Client: The target is a response regulator receiver domain-containing protein from Cytophagales.

Target sequence: MKSSGLTCIVDDNPDFRILIHHFFTQSCPQHSILLFASGQALLDALPQMSPPPSLILLDRHMPGLDGHQTLELLKQHPIYKRIPVVMISAQASRKEIDGCYESGVNSFLSKNPDFTSLQEALSTVCRYWLDLNLIPSAL

Starting minibinder sequence: SPREREVRKLDKKAKKYVKETEEYHEEAEEGDVGDAKKALKKMKKLLKKEKRLYNLAKRKGYKKLAKKLSYKIHLIEALVDDVKDLIAEMEQ

Co-folded model of the target and the binder:
């Protein structure tokens, strides 16, 4: 079993953080998570993480340093650029999605308006990125 | 419109039940096992009330409201499960 994959989840909505925590506890208990209310909080915490996270789930629209800006900083960093970033958003224009891919996002998902469909998407993310995907060496 | 007024009224009730659930969750975390058990009972009643609002929204065809209520139901369920785990830990 590939244990202790760490996922960092960045979303400014405390209700969403509770829901995602509950999902991982029940559906992906083999993987660890850390929850952040902002992109800046994630960036401040990353140097203390050894090894770095295996996955970042990143909300697109946040006050202050938004998700796209956070993505840019991650993908410009010589070490953190290798961490898979899956962006999630309730609404995103084609231009916003294209911009995130230009900045190196690994996947972009809708925050599905139906919670059951969101759970199915998160299960797929967990299975692919945490169970199947081969992460790069920690460098 | 009468429809828009009803949707806003139901949405307001749904938000209130979530807020009350969060308050009971906090009381459970700050209290002893007896406090947590009392809070859990009240949270379960709020869950039933939220589910009734969801069923009404579905019957009335209020699709956007029903989706918002689905998220709120799952939030309340997560808080209920959290308090159940807390009680189990306190009783070890």
């Amino acid at each position: 079993m590939k244990s202790s994959g760490l996922t960092c989840i960045v979303d400014d909505n405390p209700d969403f953080r509770i829901l995602i925590h509950h999902f991982f506890t029940q559906s992906c208990p083999q993987h660890s998570i850390l929850l952040f209310a902002s992109g800046q909080a994630l960036l401040d915490a990353l140097p203390q993480m050894s090894p770095p996270p295996s996955l970042i789930l990143l909300d697109r629209h946040m006050p202050g340093l938004d998700g796209h800006q956070t993505l840019e900083l991650l993908k410009q960093h010589p070490i953190y650029k290798r961490i898979p970033v899956v962006m999630i958003s309730a609404q995103a224009s084609r231009k916003e999605i294209d911009g995130c891919y230009e900045s190196g996002v690994n996947s972009f998902l809708s925050k599905n308006p139906d919670f059951t469909s969101l759970q199915e998407a998160l299960s797929t993310v967990c299975r692919y990125w945490l169970d199947l995907n081969l992460i790069p060496s920690a460098l | 419109s009468p429809r828009e007024r009803e949707v806003r009224k139901l949405d307001k009730k749904a938000k209130k039940y979530v807020k009350e659930t969060e308050e009971y969750h906090e009381e459970a975390e700050e209290g002893d096992v007896g406090d947590a058990k009392k809070a859990l009972k009240k949270m379960k009643k709020l869950l039933k009330k939220e589910k009734r609002l969801y069923n009404l929204a579905k019957r009335k065809g209020y699709k956007k409201l029903a989706k918002k209520l689905s998220y709120k139901i799952h939030l309340i369920e997560a808080l209920v499960d959290d308090v159940k785990d807390l009680i189990a830990e306190m009783e070890q």

Consultant: Every structure and outcome here is a computed prediction, with no experiment to confirm it.

Client: With the starting design as the template, what does Leu75Lys do to the binder?

Consultant: Predicted affinity is far lower. Leu75, on the binder's third helix, rests against the target's Asp15, Ile18 and Leu19, and the lysine variant cannot be placed reliably. A charge is probably unwelcome on this largely hydrophobic patch, even with an aspartate nearby.

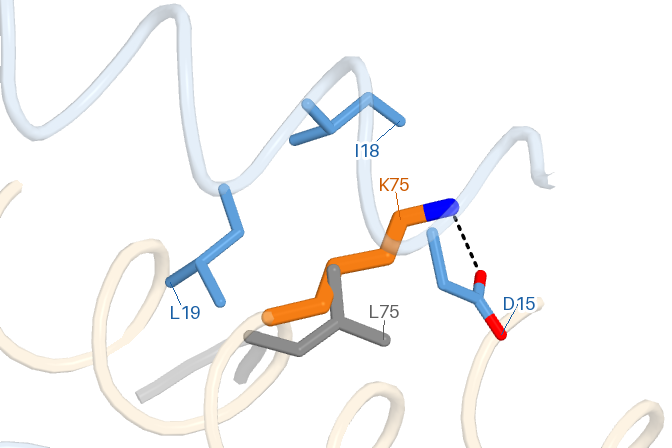
Leu75Lys, with the old side chain in gray, the new one in orange, and target residues Asp15, Ile18 and Leu19 in blue. Only one of the repeated predictions is pictured each time, with dashes for its possible hydrogen bonds; the text goes by what most predictions agree on, which may be fewer bonds.

Client: And the opposite charge, Leu75Asp?

Consultant: It also scores far below the template, and no dependable binding arrangement emerges. Both charges fare badly, which suggests that the target's Ile18 and Leu19 need a nonpolar partner. Leu75 stays.

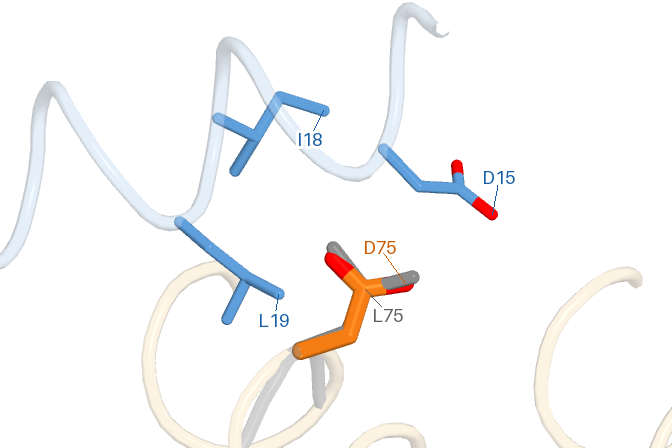
Leu75Asp, laid onto the earlier design's pose, beside target Asp15, Ile18 and Leu19.

Client: What about Pro2Lys?

Consultant: It is predicted to be harmless, with no real gain. Position 2 opens the binder's first helix, where neither residue keeps a consistent contact with the target. The template keeps proline.

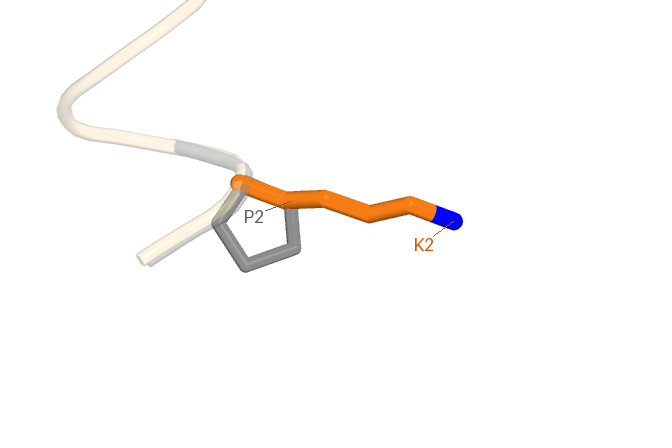
Pro2Lys, with the old binder laid onto the new pose and no target residue near enough to draw.

Client: How does His74Thr fare?

Consultant: That variant is less likely to bind, by the model. His74, on the binder's third helix, leans against the target's Phe115, and with threonine the binder's placement becomes uncertain. A short, branched side chain may be a poor substitute for a ring against that aromatic surface.

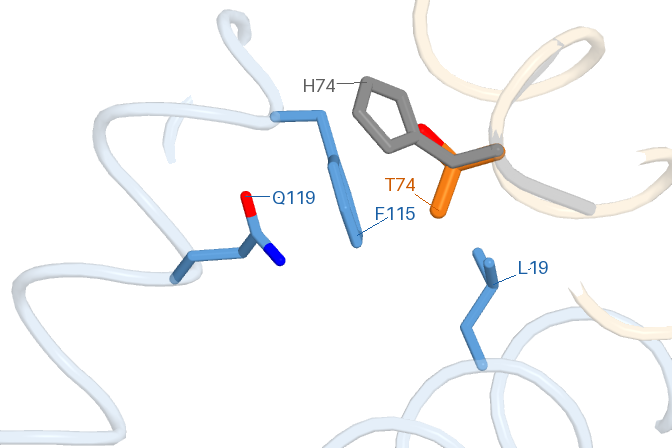
His74Thr, superimposed on the earlier pose, with target Leu19, Phe115 and Gln119.

Client: What happens with Asp81Ser?

Consultant: Predicted affinity is lower. Asp81, farther along the same binder helix, lies against the target's His22 and hydrogen-bonds to it. The serine variant has no trustworthy pose. Serine can form hydrogen bonds too, but it may lack the reach or charge that suits this histidine.

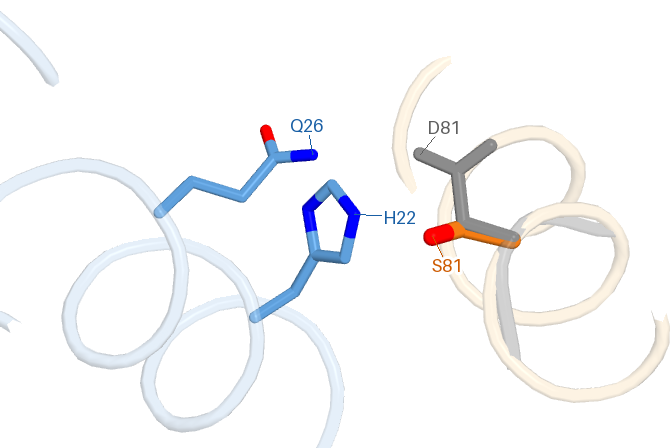
Asp81Ser, laid onto the earlier pose, near target His22 and Gln26.

Client: And Asp81Ala?

Consultant: It scores below the template too, again without a reliable pose. Alanine's side chain cannot hydrogen-bond to the target's His22. Together, the two rounds suggest that the carboxylate matters, and Asp81 is retained.

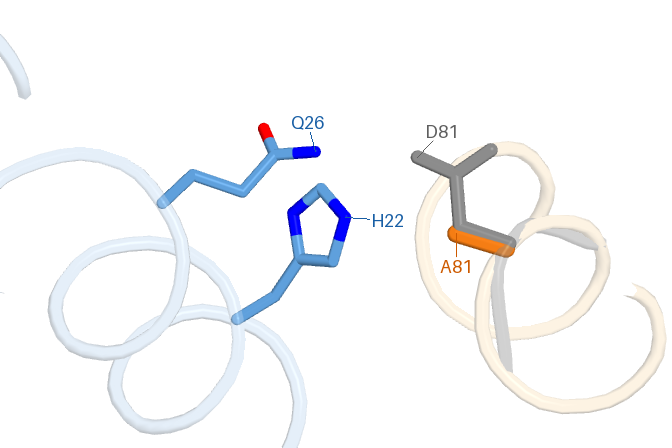
Asp81Ala, overlaid on the earlier pose, with target His22 and Gln26.

Client: What does Lys67Gly do?

Consultant: Predicted affinity is far higher, and this variant becomes the template. Lys67, on the binder's third helix, presses against Pro113 in a target loop, whereas glycine only grazes Pro113 and Asp114. Meanwhile, the binder's Ser70 gains a hydrogen bond to the backbone of target Phe115. Removing the long side chain plausibly lets the helix settle more snugly against this region, so a residue that makes contact may still be in the way.

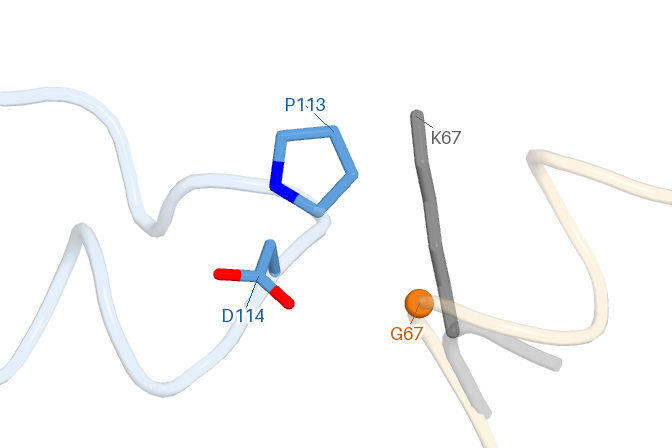
Lys67Gly beside target Pro113 and Asp114.

Client: On that template, what about Tyr71Met?

Consultant: It is predicted to be very harmful. Tyr71, on the binder's third helix, nestles among the target's Leu19, Pro113, Asp114, Phe115 and Leu118, and hydrogen-bonds to the backbone of target Asn112. With methionine, the model cannot place the binder confidently. Hydrophobicity alone seems insufficient without tyrosine's ring and hydroxyl.

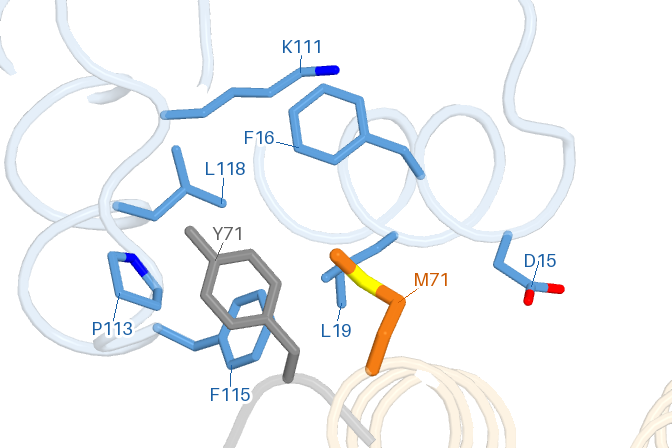
Tyr71Met among target Asp15, Phe16, Leu19, Lys111, Pro113, Phe115 and Leu118.

Client: How does Glu22Lys fare?

Consultant: By the model, it is far more likely to bind. Glu22, on the binder's first helix, holds a negative charge close to the target's negative Asp15. Lysine forms a salt bridge with that aspartate, so the gain probably comes from turning repulsion into attraction. The template now carries Glu22Lys/Lys67Gly.

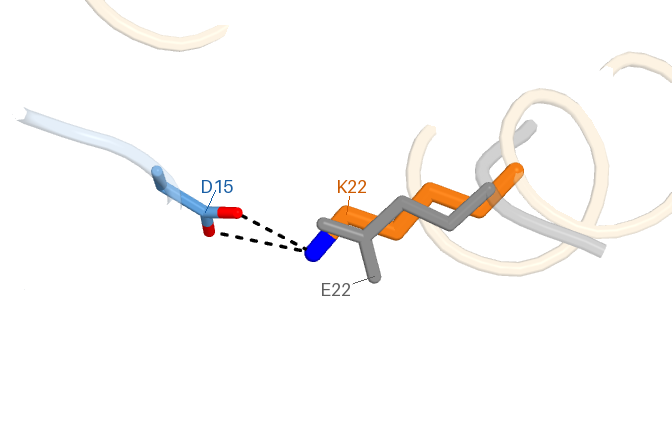
Glu22Lys next to target Asp15.

Client: What about Lys68Arg?

Consultant: It scores about level with the template. At this position on the binder's third helix, either residue only brushes the target's Pro113. Exchanging positive side chains at the rim seems to matter little, and Lys68 stays.

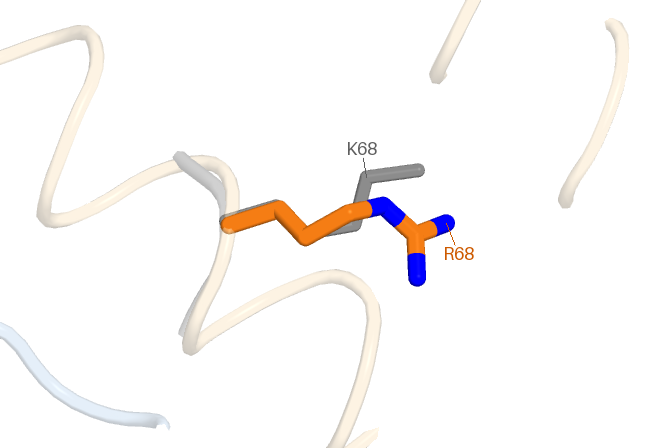
Lys68Arg, with no target residue close enough to be shown.

Client: And Tyr71Trp?

Consultant: Predicted affinity is lower. Tryptophan still meets the target's Leu19, Asp114 and Phe115 and adds Phe16 and Lys111, but it gives up Pro113, Leu118 and the hydrogen bond to Asn112. The binder's Ser70 also loses the hydrogen bonds it makes in the template, to target Asp114 and the Phe115 backbone. The larger ring appears to sit differently and disturb its neighbor.

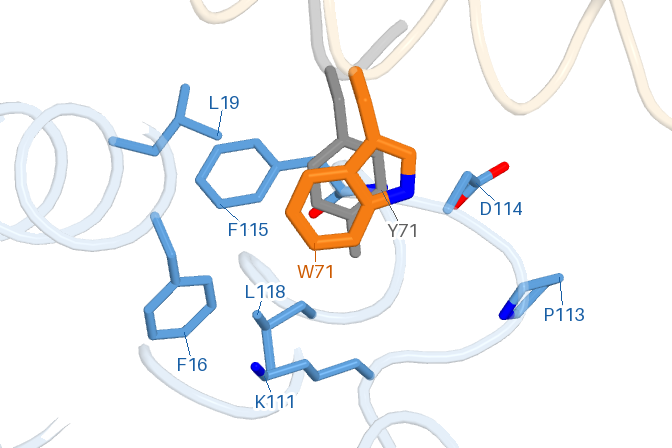
Tyr71Trp with target Phe16, Leu19, Lys111, Pro113, Asp114, Phe115 and Leu118.

Client: What does Lys22Asn do?

Consultant: That mutation scores far below the template. The salt bridge to target Asp15 disappears, and asparagine finds no lasting contact. The binder's Tyr71 picks up a contact with target Phe16, which does not compensate. Since asparagine is neutral, this suggests that lysine's attraction counts beyond simply removing glutamate's repulsion.

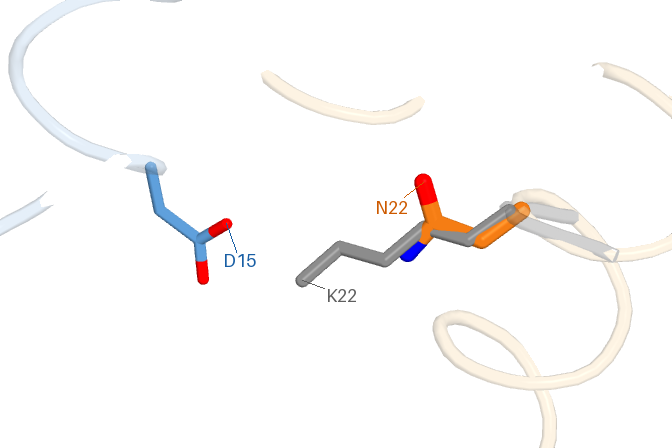
Lys22Asn beside target Asp15.

Client: What happens with Lys15Arg?

Consultant: Predicted affinity is essentially unchanged. Neither side chain engages the target consistently from this spot on the binder's first helix, and the charge is preserved. The mutation is not carried forward.

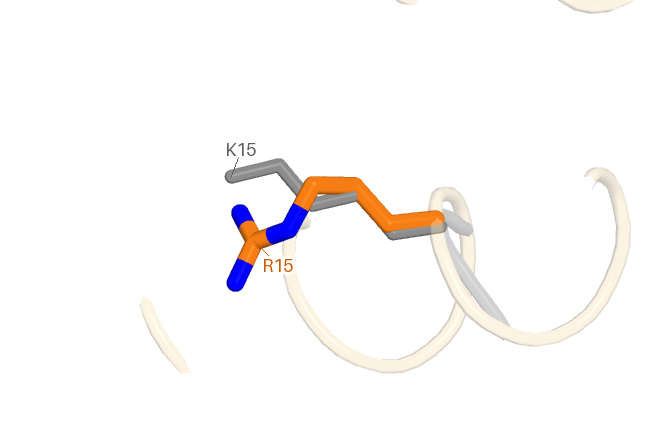
Lys15Arg, with no target residue within drawing range.

Client: How about Glu77Leu?

Consultant: It is predicted to be harmful. Both residues merely skim the target's His22 from the binder's third helix, but the variant loses the hydrogen bond between binder Ser70 and target Asp114. The effect may be indirect, as the contacts at position 77 do not explain it.

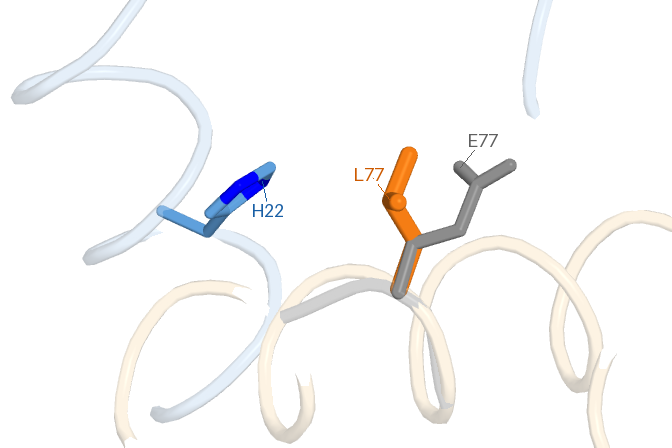
Glu77Leu near target His22.

Client: And Tyr71Lys?

Consultant: The model makes it far less likely to bind. Of tyrosine's target partners, lysine keeps only Pro113 and Phe115, and binder Ser70 loses its hydrogen bonds to target Asp114 and Phe115. A slender, charged chain probably fills this mostly nonpolar site poorly.

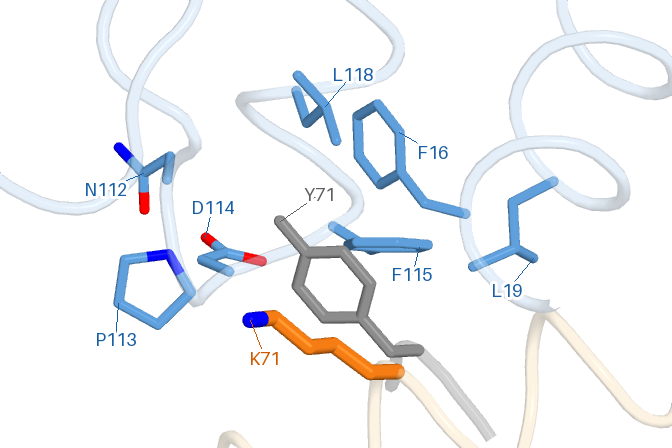
Tyr71Lys among target Phe16, Leu19, Asn112, Pro113, Asp114, Phe115 and Leu118.

Client: What does Tyr71Val do?

Consultant: Predicted affinity is much lower, and the binder has no convincing placement. Valine is nonpolar but presumably too short to span the space between the target's Leu19 and the loop around Pro113. It also lacks a hydroxyl to offer the target's backbone.

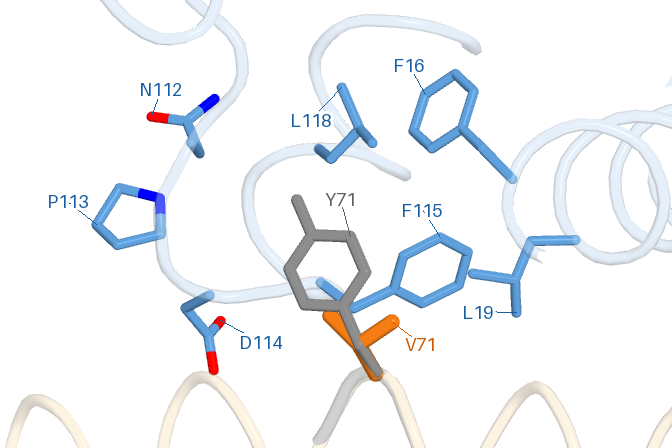
Tyr71Val, laid onto the earlier pose, with target Phe16, Leu19, Asn112, Pro113, Asp114, Phe115 and Leu118.

Client: How does His74Val fare?

Consultant: It scores below the template. Valine keeps the contact with target Phe115 and adds Leu19. However, binder Tyr71 comes away from target Pro113, and binder Leu75 from target Leu19. The local gain seems to come at the expense of the surrounding fit.

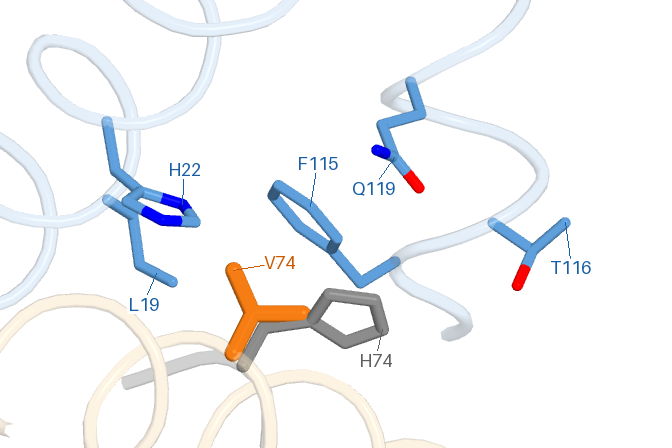
His74Val with target Leu19, His22, Phe115, Thr116 and Gln119.

Client: And His74Arg?

Consultant: This is also predicted to be harmful. Arginine lies against the target's Phe115 as histidine does, so the contacts leave the drop unexplained. Given the threonine and valine rounds, histidine's compact ring may simply fit best.

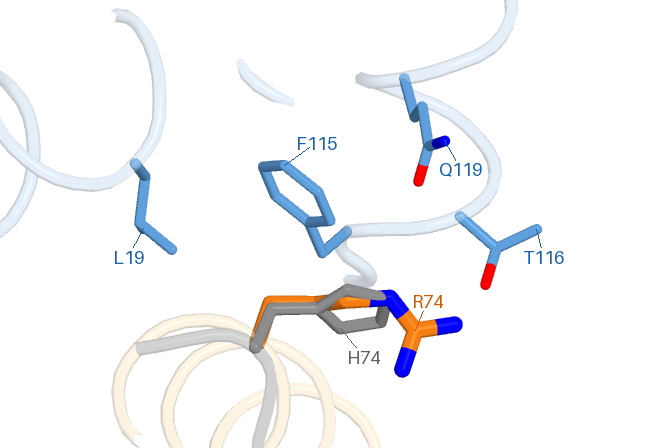
His74Arg beside target Leu19, Phe115, Thr116 and Gln119.

Client: Which design ranks highest overall?

Consultant: The Glu22Lys/Lys67Gly variant, whose predicted affinity is far higher than the starting design's and whose interface is modelled with confidence.

Its sequence: SPREREVRKLDKKAKKYVKETKEYHEEAEEGDVGDAKKALKKMKKLLKKEKRLYNLAKRKGYKKLAGKLSYKIHLIEALVDDVKDLIAEMEQ

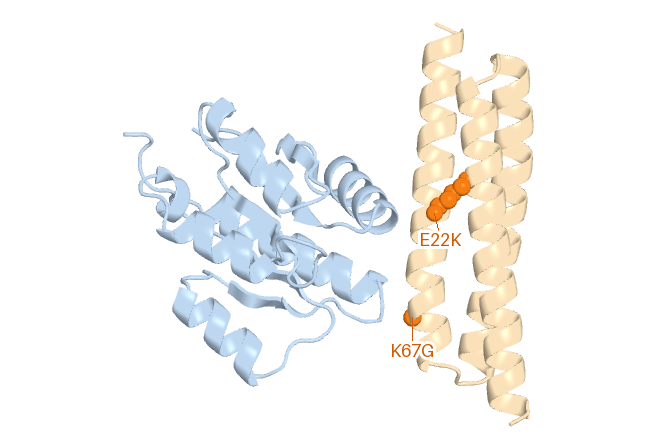
The whole final complex, with the target in pale blue, the binder in pale orange, and Glu22Lys/Lys67Gly marked by orange spheres.

Client: So what does this target want from a binder?

Consultant: The predictions favor an interface carried by the binder's third helix. Tyrosine at 71 fills the site around target Leu19, Pro113, Phe115 and Leu118 and bonds to the Asn112 backbone. Nonpolar leucine at 75 covers target Ile18 and Leu19, histidine at 74 meets target Phe115, and aspartate at 81 hydrogen-bonds to target His22. Binder Ala78 and Leu79 touch target His22 and Ile18 respectively, though no mutation tests them.

They also favor a positive side chain at binder position 22, facing target Asp15, and glycine at 67, which seems to let binder Ser70 reach the target's backbone. They argue against a charge at 75, an acidic or neutral residue at 22, a long side chain at 67, leucine at 77, and trading Tyr71, His74 or Asp81 for any of the alternatives tried.